The target was a pyridoxamine 5'-phosphate oxidase family protein from Actinomycetota.

Target sequence: MSKDEREEFLADVHIGVLTVQRPEGPPLAAPVWYRYQPGGIVELTTEAASAKAQLLTAAGSASLCVQREETPYAYVTVEGPVTIGHATRETRIDIAVRYLGDAKGNAYVESTAFVDDTLVQLAPERWRTSDYAKLNLGSPPDQSG

Starting minibinder sequence: MSYSEFKELLSKAKTEEERNAVIREYVIQKMRKVAKDNDLSEPEKAAIIHPFLDILEVIEAQQ

Predicted structure:
């Protein structure tokens, strides 16, 4: 994918798979809601007491994989450093509305207001992409003759 | 259970175990309502249910 294509793909609504290193054993992988705008960072919220939040704090980095689950298949993975911050109610609403729409997103945030959330910010430093409909195997050498 | 009823039960819980039981019942009820919502597609139901599953994961890890 081109830079614009991968950023637009990541900006679309997907259930992302967040992956973070454990001190020992296989990495934790979990589905997450997130938001992203082209040129920006990936932002998600998770409960402050969750395994995700604890491992992200300890590891300081993570990856997020998003995919198209129907033909033509495609995926985008971003990898980079993570910072932990405070999740505002506005941020929780913005993310929930992205996935559920205005009415149901606001209702979800209200119905989970008792949860203590943290903001996770992942900076995309490395991208891995594949788009089978647009897969360019590289420009072949000129094969005249 | 309504959100008002949930908050009242939550405020009366005196232990973490009691609080988690109230939360679990509330969250399971919410997920059950989503599963029965005829206006939602199966992918939409899954998207709504995942955040509730995250809540259950946290309270199960505290036991």
């Amino acid at each position: 994918m081109s830079k614009d294509e991968r950023e637009e793909f990541l900006a679309d609504v997907h259930i992302g798979v967040l992956t973070v290193q454990r001190p020992e054993g296989p990495p934790l992988a979990a589905p997450v809601w997130y938001r992203y705008q082209p040129g920006g960072i990936v932002e998600l919220t998770t409960e402050a007491a969750s395994a995700k939040a604890q491992l992200l704090t300890a590891a300081g980095s993570a990856s997020l994989c998003v995919q198209r689950e129907e033909t033509p298949y495609a995926y985008v993975t971003v990898e980079g450093p993570v910072t932990i911050g405070h999740a505002t109610r506005e941020t929780r609403i913005d993310i929930a509305v992205r996935y559920l729409g205005d009415a149901k997103g606001n209702a979800y945030v209200e119905s989970t207001a008792f949860v203590d959330d943290t903001l996770v910010q992942l900076a995309p430093e490395r991208w891995r992409t594949s788009d089978y409909a647009k897969l360019n195997l590289g420009s072949p050498p000129d094969q005249s003759g | 259970m309504s959100y008002s009823e949930f908050k009242e039960l939550l405020s009366k819980a005196k232990t973490e175990e009691e609080r988690n039981a109230v939360i679990r019942e509330y969250v399971i009820q919410k997920m059950r309502k989503v599963a029965k919502d005829n206006d939602l597609s199966e992918p939409e139901k899954a998207a709504i249910i995942h955040p509730f599953l995250d809540i259950l994961e946290v309270i199960e890890a505290q036991q």

All structures and binding outcomes described here were computed by structure prediction, not measured.

The first mutant, E16Q, left predicted binding essentially unchanged. The mutation removed a negative charge from the binder's second helix, but neither the starting design nor the mutant could be placed on the target with confidence. The starting design remained the current lead.

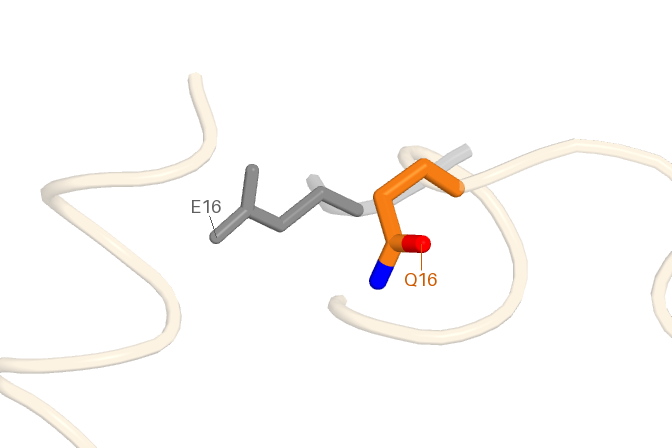
Close-up of E16Q, with the old side chain in gray and the new one in orange; target residues, blue in these views, are too distant to appear here. Here and below, any dashes link polar atoms that lie close in one sampled model; only those that persist from model to model count as bonds in the text.

With P51G, the modelled interface improved greatly, and this mutant became the current lead. The binder now adopted a well-defined pose, although Gly51, in its third helix, only grazed target Tyr108. The benefit was therefore probably indirect. Proline lacks a backbone amide hydrogen and tends to kink a helix, and removing its ring may have let this helix settle against the target.

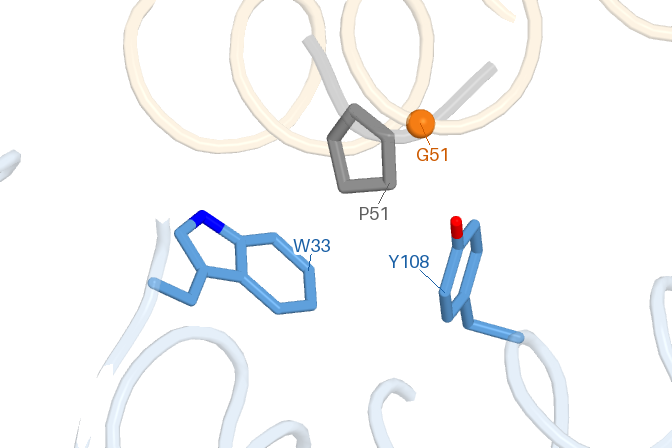
Close-up of P51G with target Trp33 and Tyr108.

L40W came out behind in the prediction and was dropped. Leu40, in a binder loop, had rested against target Lys104. Tryptophan kept that contact and also reached target Leu100, so the contacts alone did not explain the loss; the bulky ring may have fitted the loop poorly.

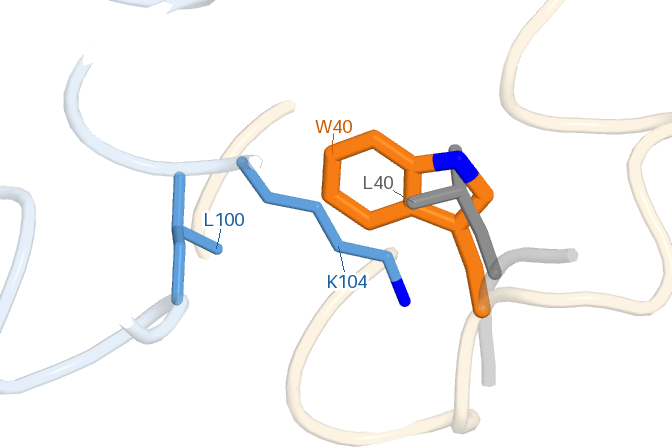
Close-up of L40W with target Leu100 and Lys104.

The combination F6M+L40F+E44L was predicted to be very harmful. Met6, in the binder's first helix, still touched target Phe114, and Phe40 reached target Leu100 as well as Lys104. In the third helix, Glu44 had lain against both of those residues and formed a salt bridge with Lys104, whereas Leu44 met target Trp33 and Leu100 and offered no charge. The backbone hydrogen bond from binder Asp39 to Lys104 also disappeared, as did the packing of binder Ile48 on target Tyr108. Losing the polar hold on Lys104 was a plausible cause, but the three mutations were not separated.

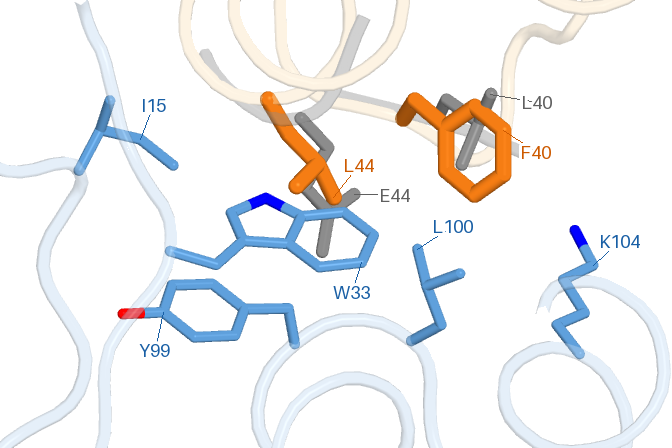
Close-up of E44L+L40F with target Ile15, Trp33, Tyr99, Leu100 and Lys104, the old binder laid onto the new pose.

V58A reduced predicted binding. Val58, late in the binder's third helix, had covered target Glu47, Ala49 and Ser50. Alanine reached only Glu47 and the pose shifted, suggesting that valine's branched side chain helped to seat this end of the helix.

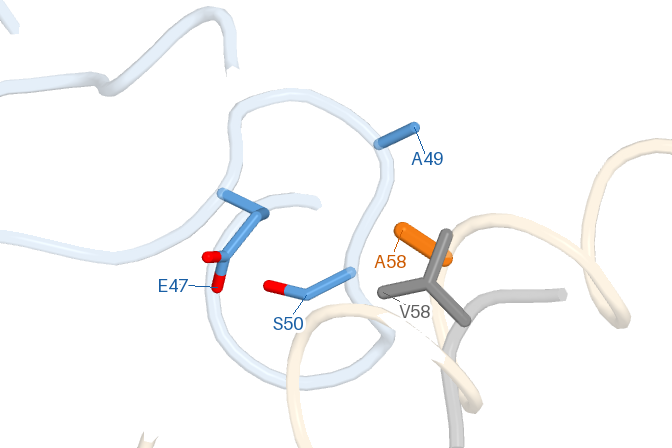
Close-up of V58A with target Glu47, Ala49 and Ser50.

The modelled interface deteriorated with L40K+I48R+F52Q. In the current lead, binder Leu40 lay against target Lys104, Ile48 against target Leu100 and Tyr108, and Phe52 against target Tyr108 and Thr112. The mutant bound in a different pose, with none of the new side chains in lasting contact. Charged and polar groups probably suited this largely nonpolar surface poorly, though no single mutation could be blamed.

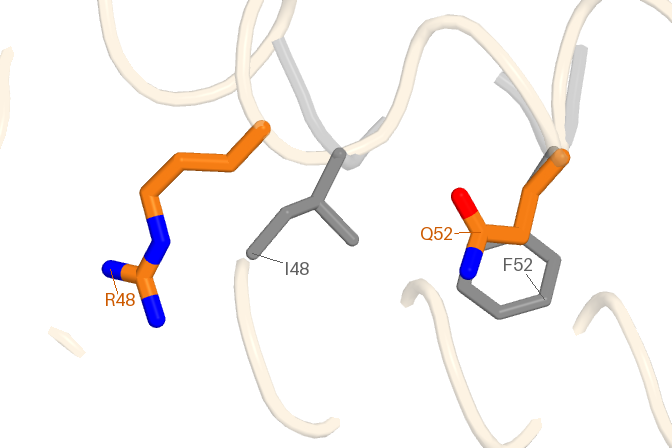
Close-up of I48R+F52Q, the old binder laid onto the new pose, with no target residue near enough to draw.

V58M came out far behind in the prediction. Methionine retained none of valine's packing on target Glu47, Ala49 and Ser50, the pose shifted, and the salt bridge between binder Glu44 and target Lys104 was lost. Since both a smaller and a longer side chain had fared worse, the site appeared to favor valine's compact shape.

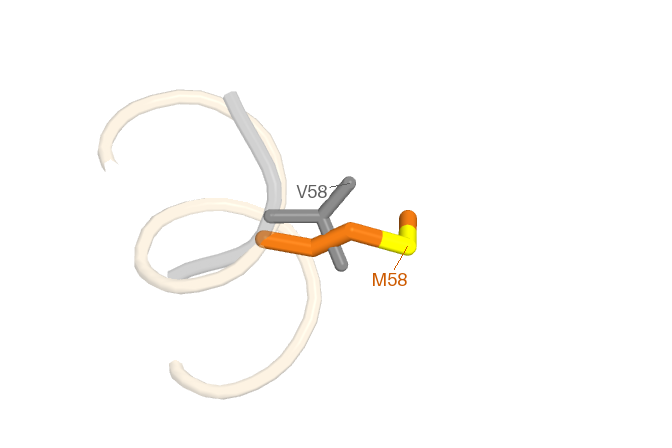
Close-up of V58M, the old binder laid onto the new pose, with no target residue near enough to draw.

Predicted binding fell sharply with L40Y. The binder took up another pose, and Tyr40 found no stable replacement for leucine's contact with target Lys104. Together with the tryptophan result, this suggested that the loop accommodated a modest aliphatic side chain better than an aromatic ring.

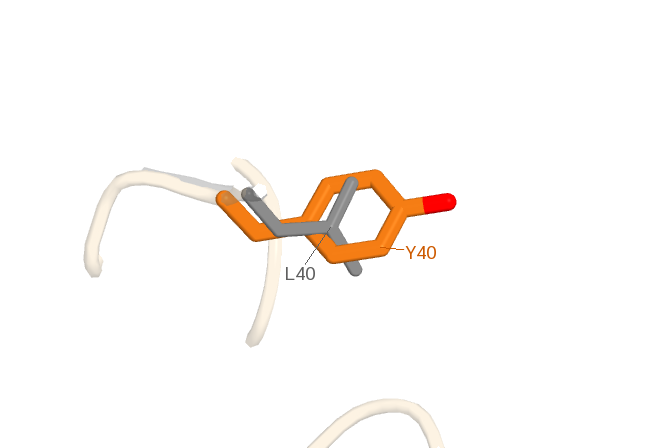
Close-up of L40Y, the old binder laid onto the new pose, with no target residue near enough to draw.

F6W was predicted to be strongly harmful. Binder Phe6 had packed against Phe114, in a target loop, and tryptophan did not sustain that contact. The hydrogen bond from binder Tyr3 to the backbone of Phe114 was lost too, so the larger ring may have disturbed the fit of the first helix.

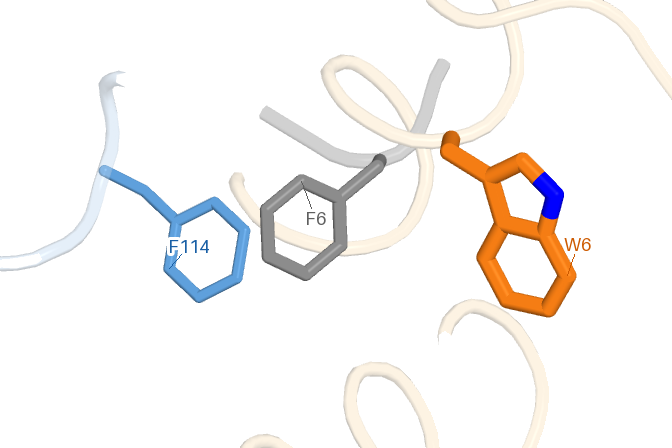
Close-up of F6W with target Phe114.

F6P likewise caused the modelled interface to deteriorate severely. Pro6 no longer held target Phe114, and binder Tyr3 lost both its hydrogen bond to that residue and its packing on target Ser111. New contacts, from binder Leu10 to Phe114 and binder Tyr26 to Ser111, did not compensate. Proline removed the aromatic ring and probably distorted the helix as well.

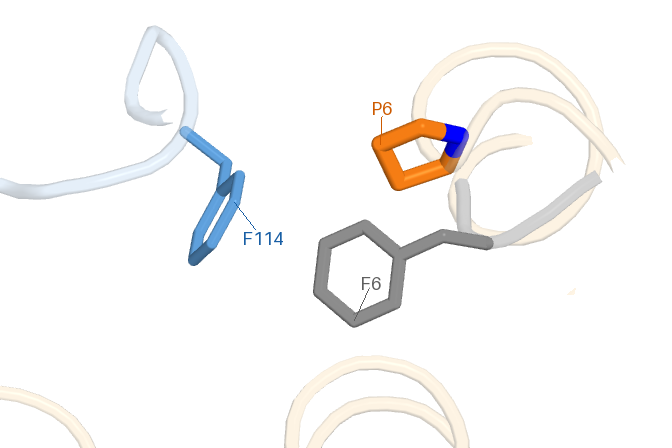
Close-up of F6P with target Phe114.

For Y3F+F6Y+A47L, predicted binding was greatly reduced. No reliable pose remained. In the current lead, binder Tyr3 had touched target Ser111 and hydrogen-bonded to the backbone of target Phe114, Phe6 had packed on Phe114, and Ala47 had touched target Trp33. The mutations removed a hydrogen-bonding hydroxyl at position 3, added a hydroxyl at position 6 and enlarged position 47, but this mutant could not distinguish their effects.

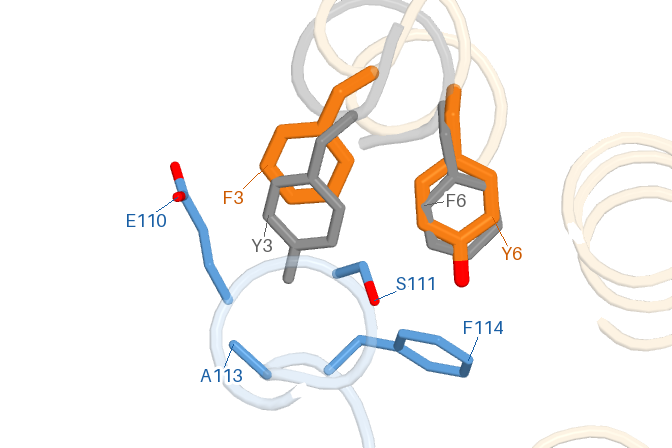
Close-up of Y3F+F6Y with target Glu110, Ser111, Ala113 and Phe114, the mutant laid onto the earlier design's pose.

A47L alone came out ahead in the prediction and joined P51G in the current lead. Where Ala47, in the binder's third helix, had reached only target Trp33, leucine also engaged target Ile15, Tyr99 and Leu100. It appeared to fill a hydrophobic pocket that alanine had left partly empty. The preceding loss therefore probably arose from the first-helix mutations.

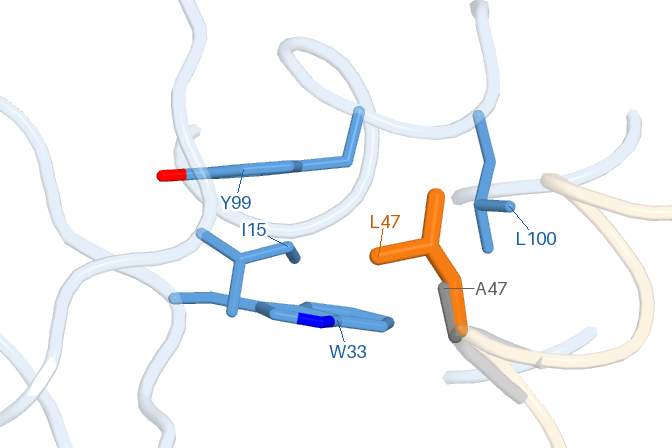
Close-up of A47L with target Ile15, Trp33, Tyr99 and Leu100.

The modelled interface deteriorated markedly with I55A. Ile55, in the binder's third helix, had spanned target Thr112, Phe114 and Val115, while alanine kept only Phe114. Binder Phe52 also lost target Tyr108, and binder Val58 lost target Ser50, although binder Tyr26 gained a contact with target Ser111. Isoleucine's bulk seemed to anchor the helix and support its neighbors' packing.

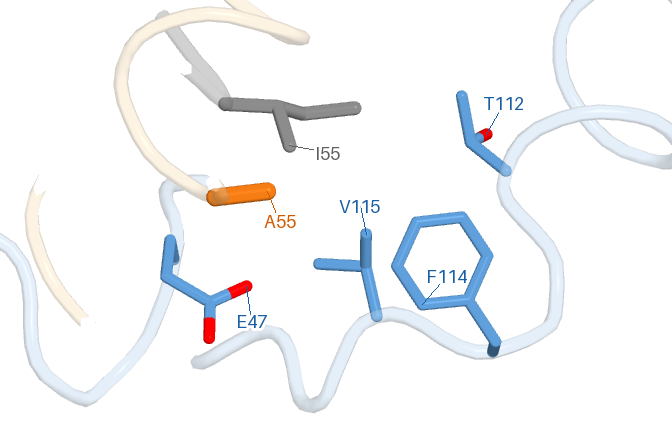
Close-up of I55A with target Glu47, Thr112, Phe114 and Val115.

On its own, F6Y came out far behind in the prediction. The packing of binder Phe6 on target Phe114 gave way to a complex with no dependable pose. The added hydroxyl may have been too large or too polar for the site, and this mutation could have been enough to account for the loss with Y3F+F6Y+A47L.

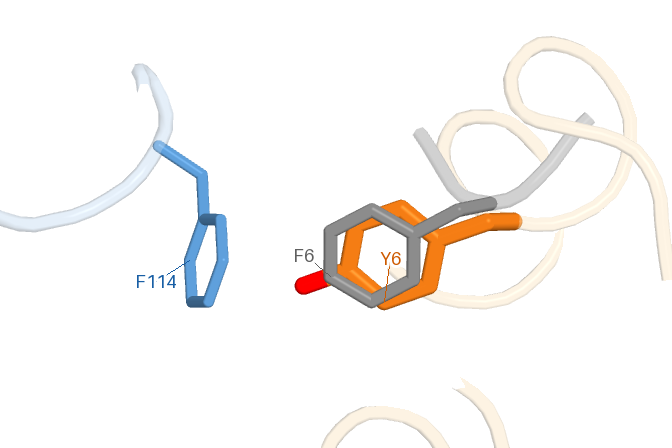
Close-up of F6Y with target Phe114, the mutant laid onto the earlier design's pose.

I48L+F52I+D54E was predicted to be highly harmful. These third-helix positions had supplied the packing of Ile48 on target Leu100 and Tyr108, the packing of Phe52 on target Tyr108 and Thr112, and a salt bridge from Asp54 to target Lys52. The mutant could not be placed with confidence, even though each mutation preserved hydrophobicity or charge. Side-chain shape and length probably mattered, but the responsible position was not identified.

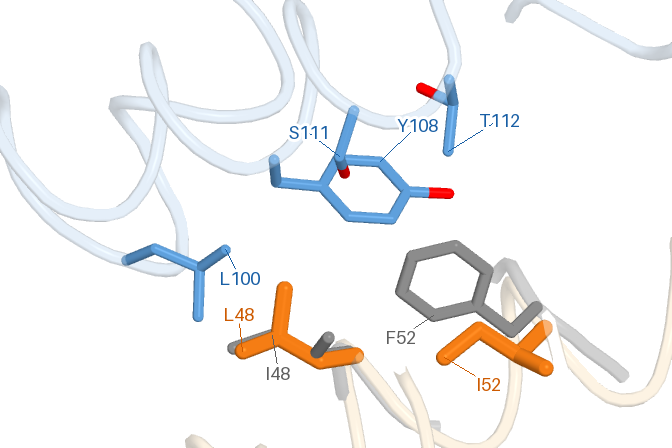
Close-up of I48L+F52I with target Leu100, Tyr108, Ser111 and Thr112, the mutant laid onto the earlier design's pose.

Q29E+L47F+A61R improved predicted binding, and all three mutations were carried into the current lead. Compared with leucine, binder Phe47 gave up target Ile15, kept Trp33, Tyr99 and Leu100, and added Ala96 and Tyr108. Binder Arg61 reached target Ala51, where alanine had made no lasting contact, and binder His50 now packed on Trp33. Position 29, in the binder's second helix, had no stable target contact before or after. The fit of a phenyl ring in this aromatic-rich pocket was a plausible source of the gain, but no mutant isolated it.

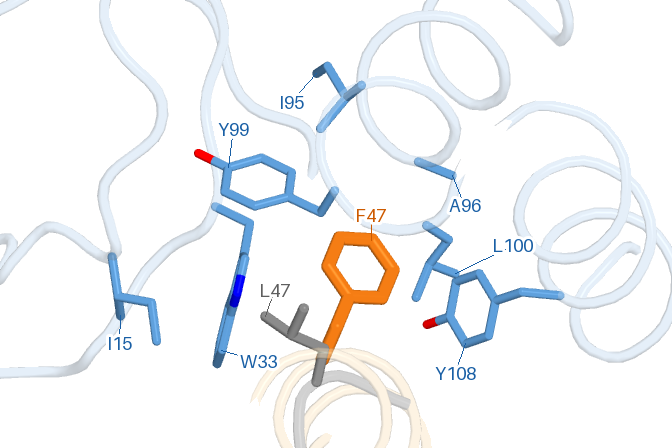
Close-up of L47F with target Ile15, Trp33, Ile95, Ala96, Tyr99, Leu100 and Tyr108.

With P43L, predicted binding was reduced. Pro43, early in the binder's third helix, had made no persistent target contact. Leucine gained one with target Ile15, but binder Arg61 lost target Ala51 at the far end of the helix. Proline is often well tolerated near the start of a helix, and here it may have helped to set the helix's orientation.

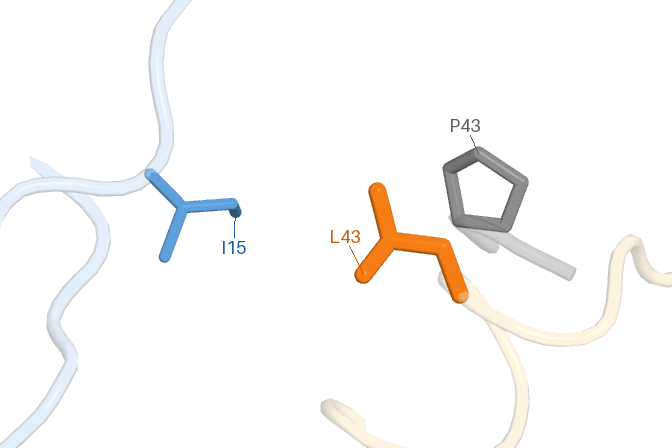
Close-up of P43L with target Ile15.

A46F made the modelled interface deteriorate drastically. Ala46, in the binder's third helix, had only brushed target Trp33, and with phenylalanine there no convincing pose was found. Unlike neighboring position 47, this site probably lacked room for a ring.

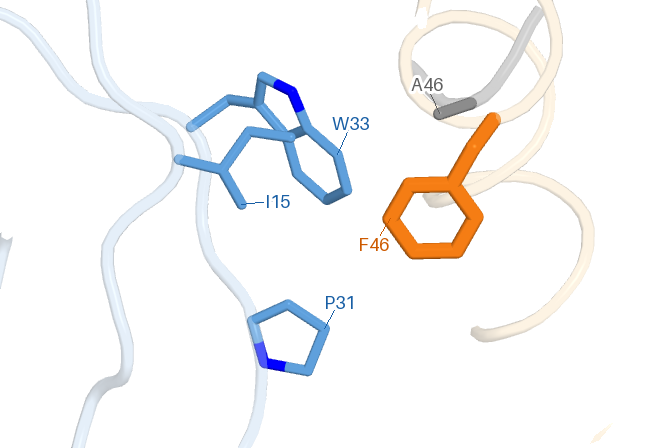
Close-up of A46F with target Ile15, Pro31 and Trp33, the mutant laid onto the earlier design's pose.

F6L came out far behind in the prediction. The binder moved to a different pose, and Leu6 did not maintain phenylalanine's contact with target Phe114. Along with the other mutants at this position, it suggested that the site needed the particular size and flat shape of a phenyl ring, beyond hydrophobicity alone.

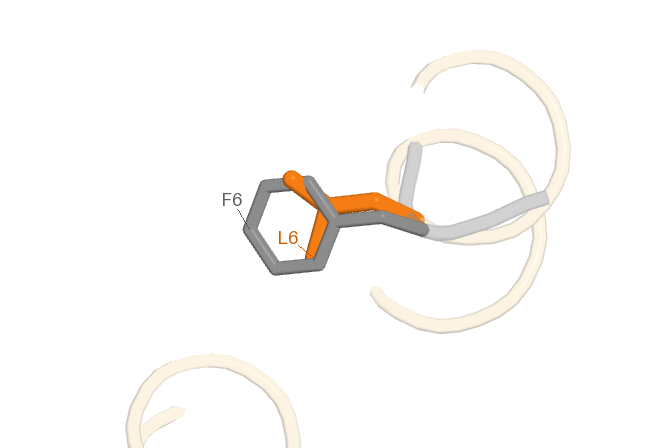
Close-up of F6L, the old binder laid onto the new pose, with no target residue near enough to draw.

The best design overall carried Q29E+A47F+P51G+A61R. It had a confidently modelled interface and came out far ahead of the starting design in the prediction.

Final sequence: MSYSEFKELLSKAKTEEERNAVIREYVIEKMRKVAKDNDLSEPEKAFIIHGFLDILEVIERQQ

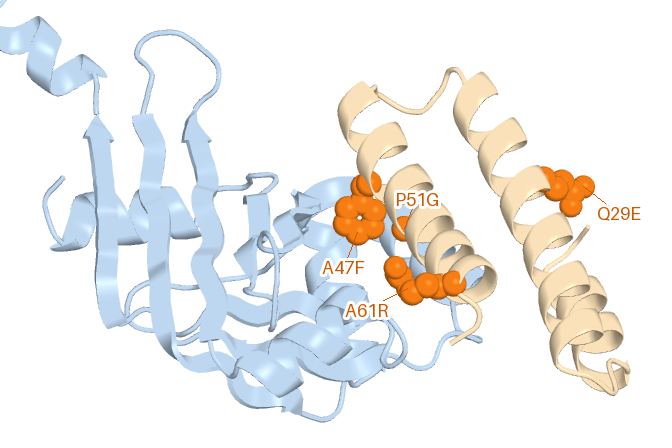
The whole final complex, with the target in pale blue, the binder in pale orange and the side chains that differ from the start as orange spheres.

Overall, the predictions favored a binder whose third helix carried closely fitted nonpolar side chains and had glycine rather than proline at position 51. Position 47 favored a large hydrophobic residue, phenylalanine in the best design, in the pocket formed by target Trp33, Ala96, Tyr99, Leu100 and Tyr108. Ile55 against target Phe114 and Val115, and compact Val58 against target Glu47, Ala49 and Ser50, were preferred to the alternatives tried. Binder Ile48 and Phe52 were best retained, although they were only changed in combinations. Target Phe114 formed another center of the interface, met by binder Phe6, Ile23 and Tyr26, with binder Tyr3 and Tyr26 hydrogen-bonding to the backbone of target Phe114 and Ser111, respectively. The favored designs also kept binder Leu40, the Asp39 backbone and acidic Glu44 against target Lys104, and binder Asp54 paired with target Lys52.

The predictions argued against replacing binder Phe6 or Pro43, placing aromatic rings at positions 40 or 46, shrinking Ile55, shortening or lengthening Val58, and making the nonpolar contact face polar. Extra contacts alone did not ensure better predicted binding, and added bulk was favored where the target appeared to have room for it.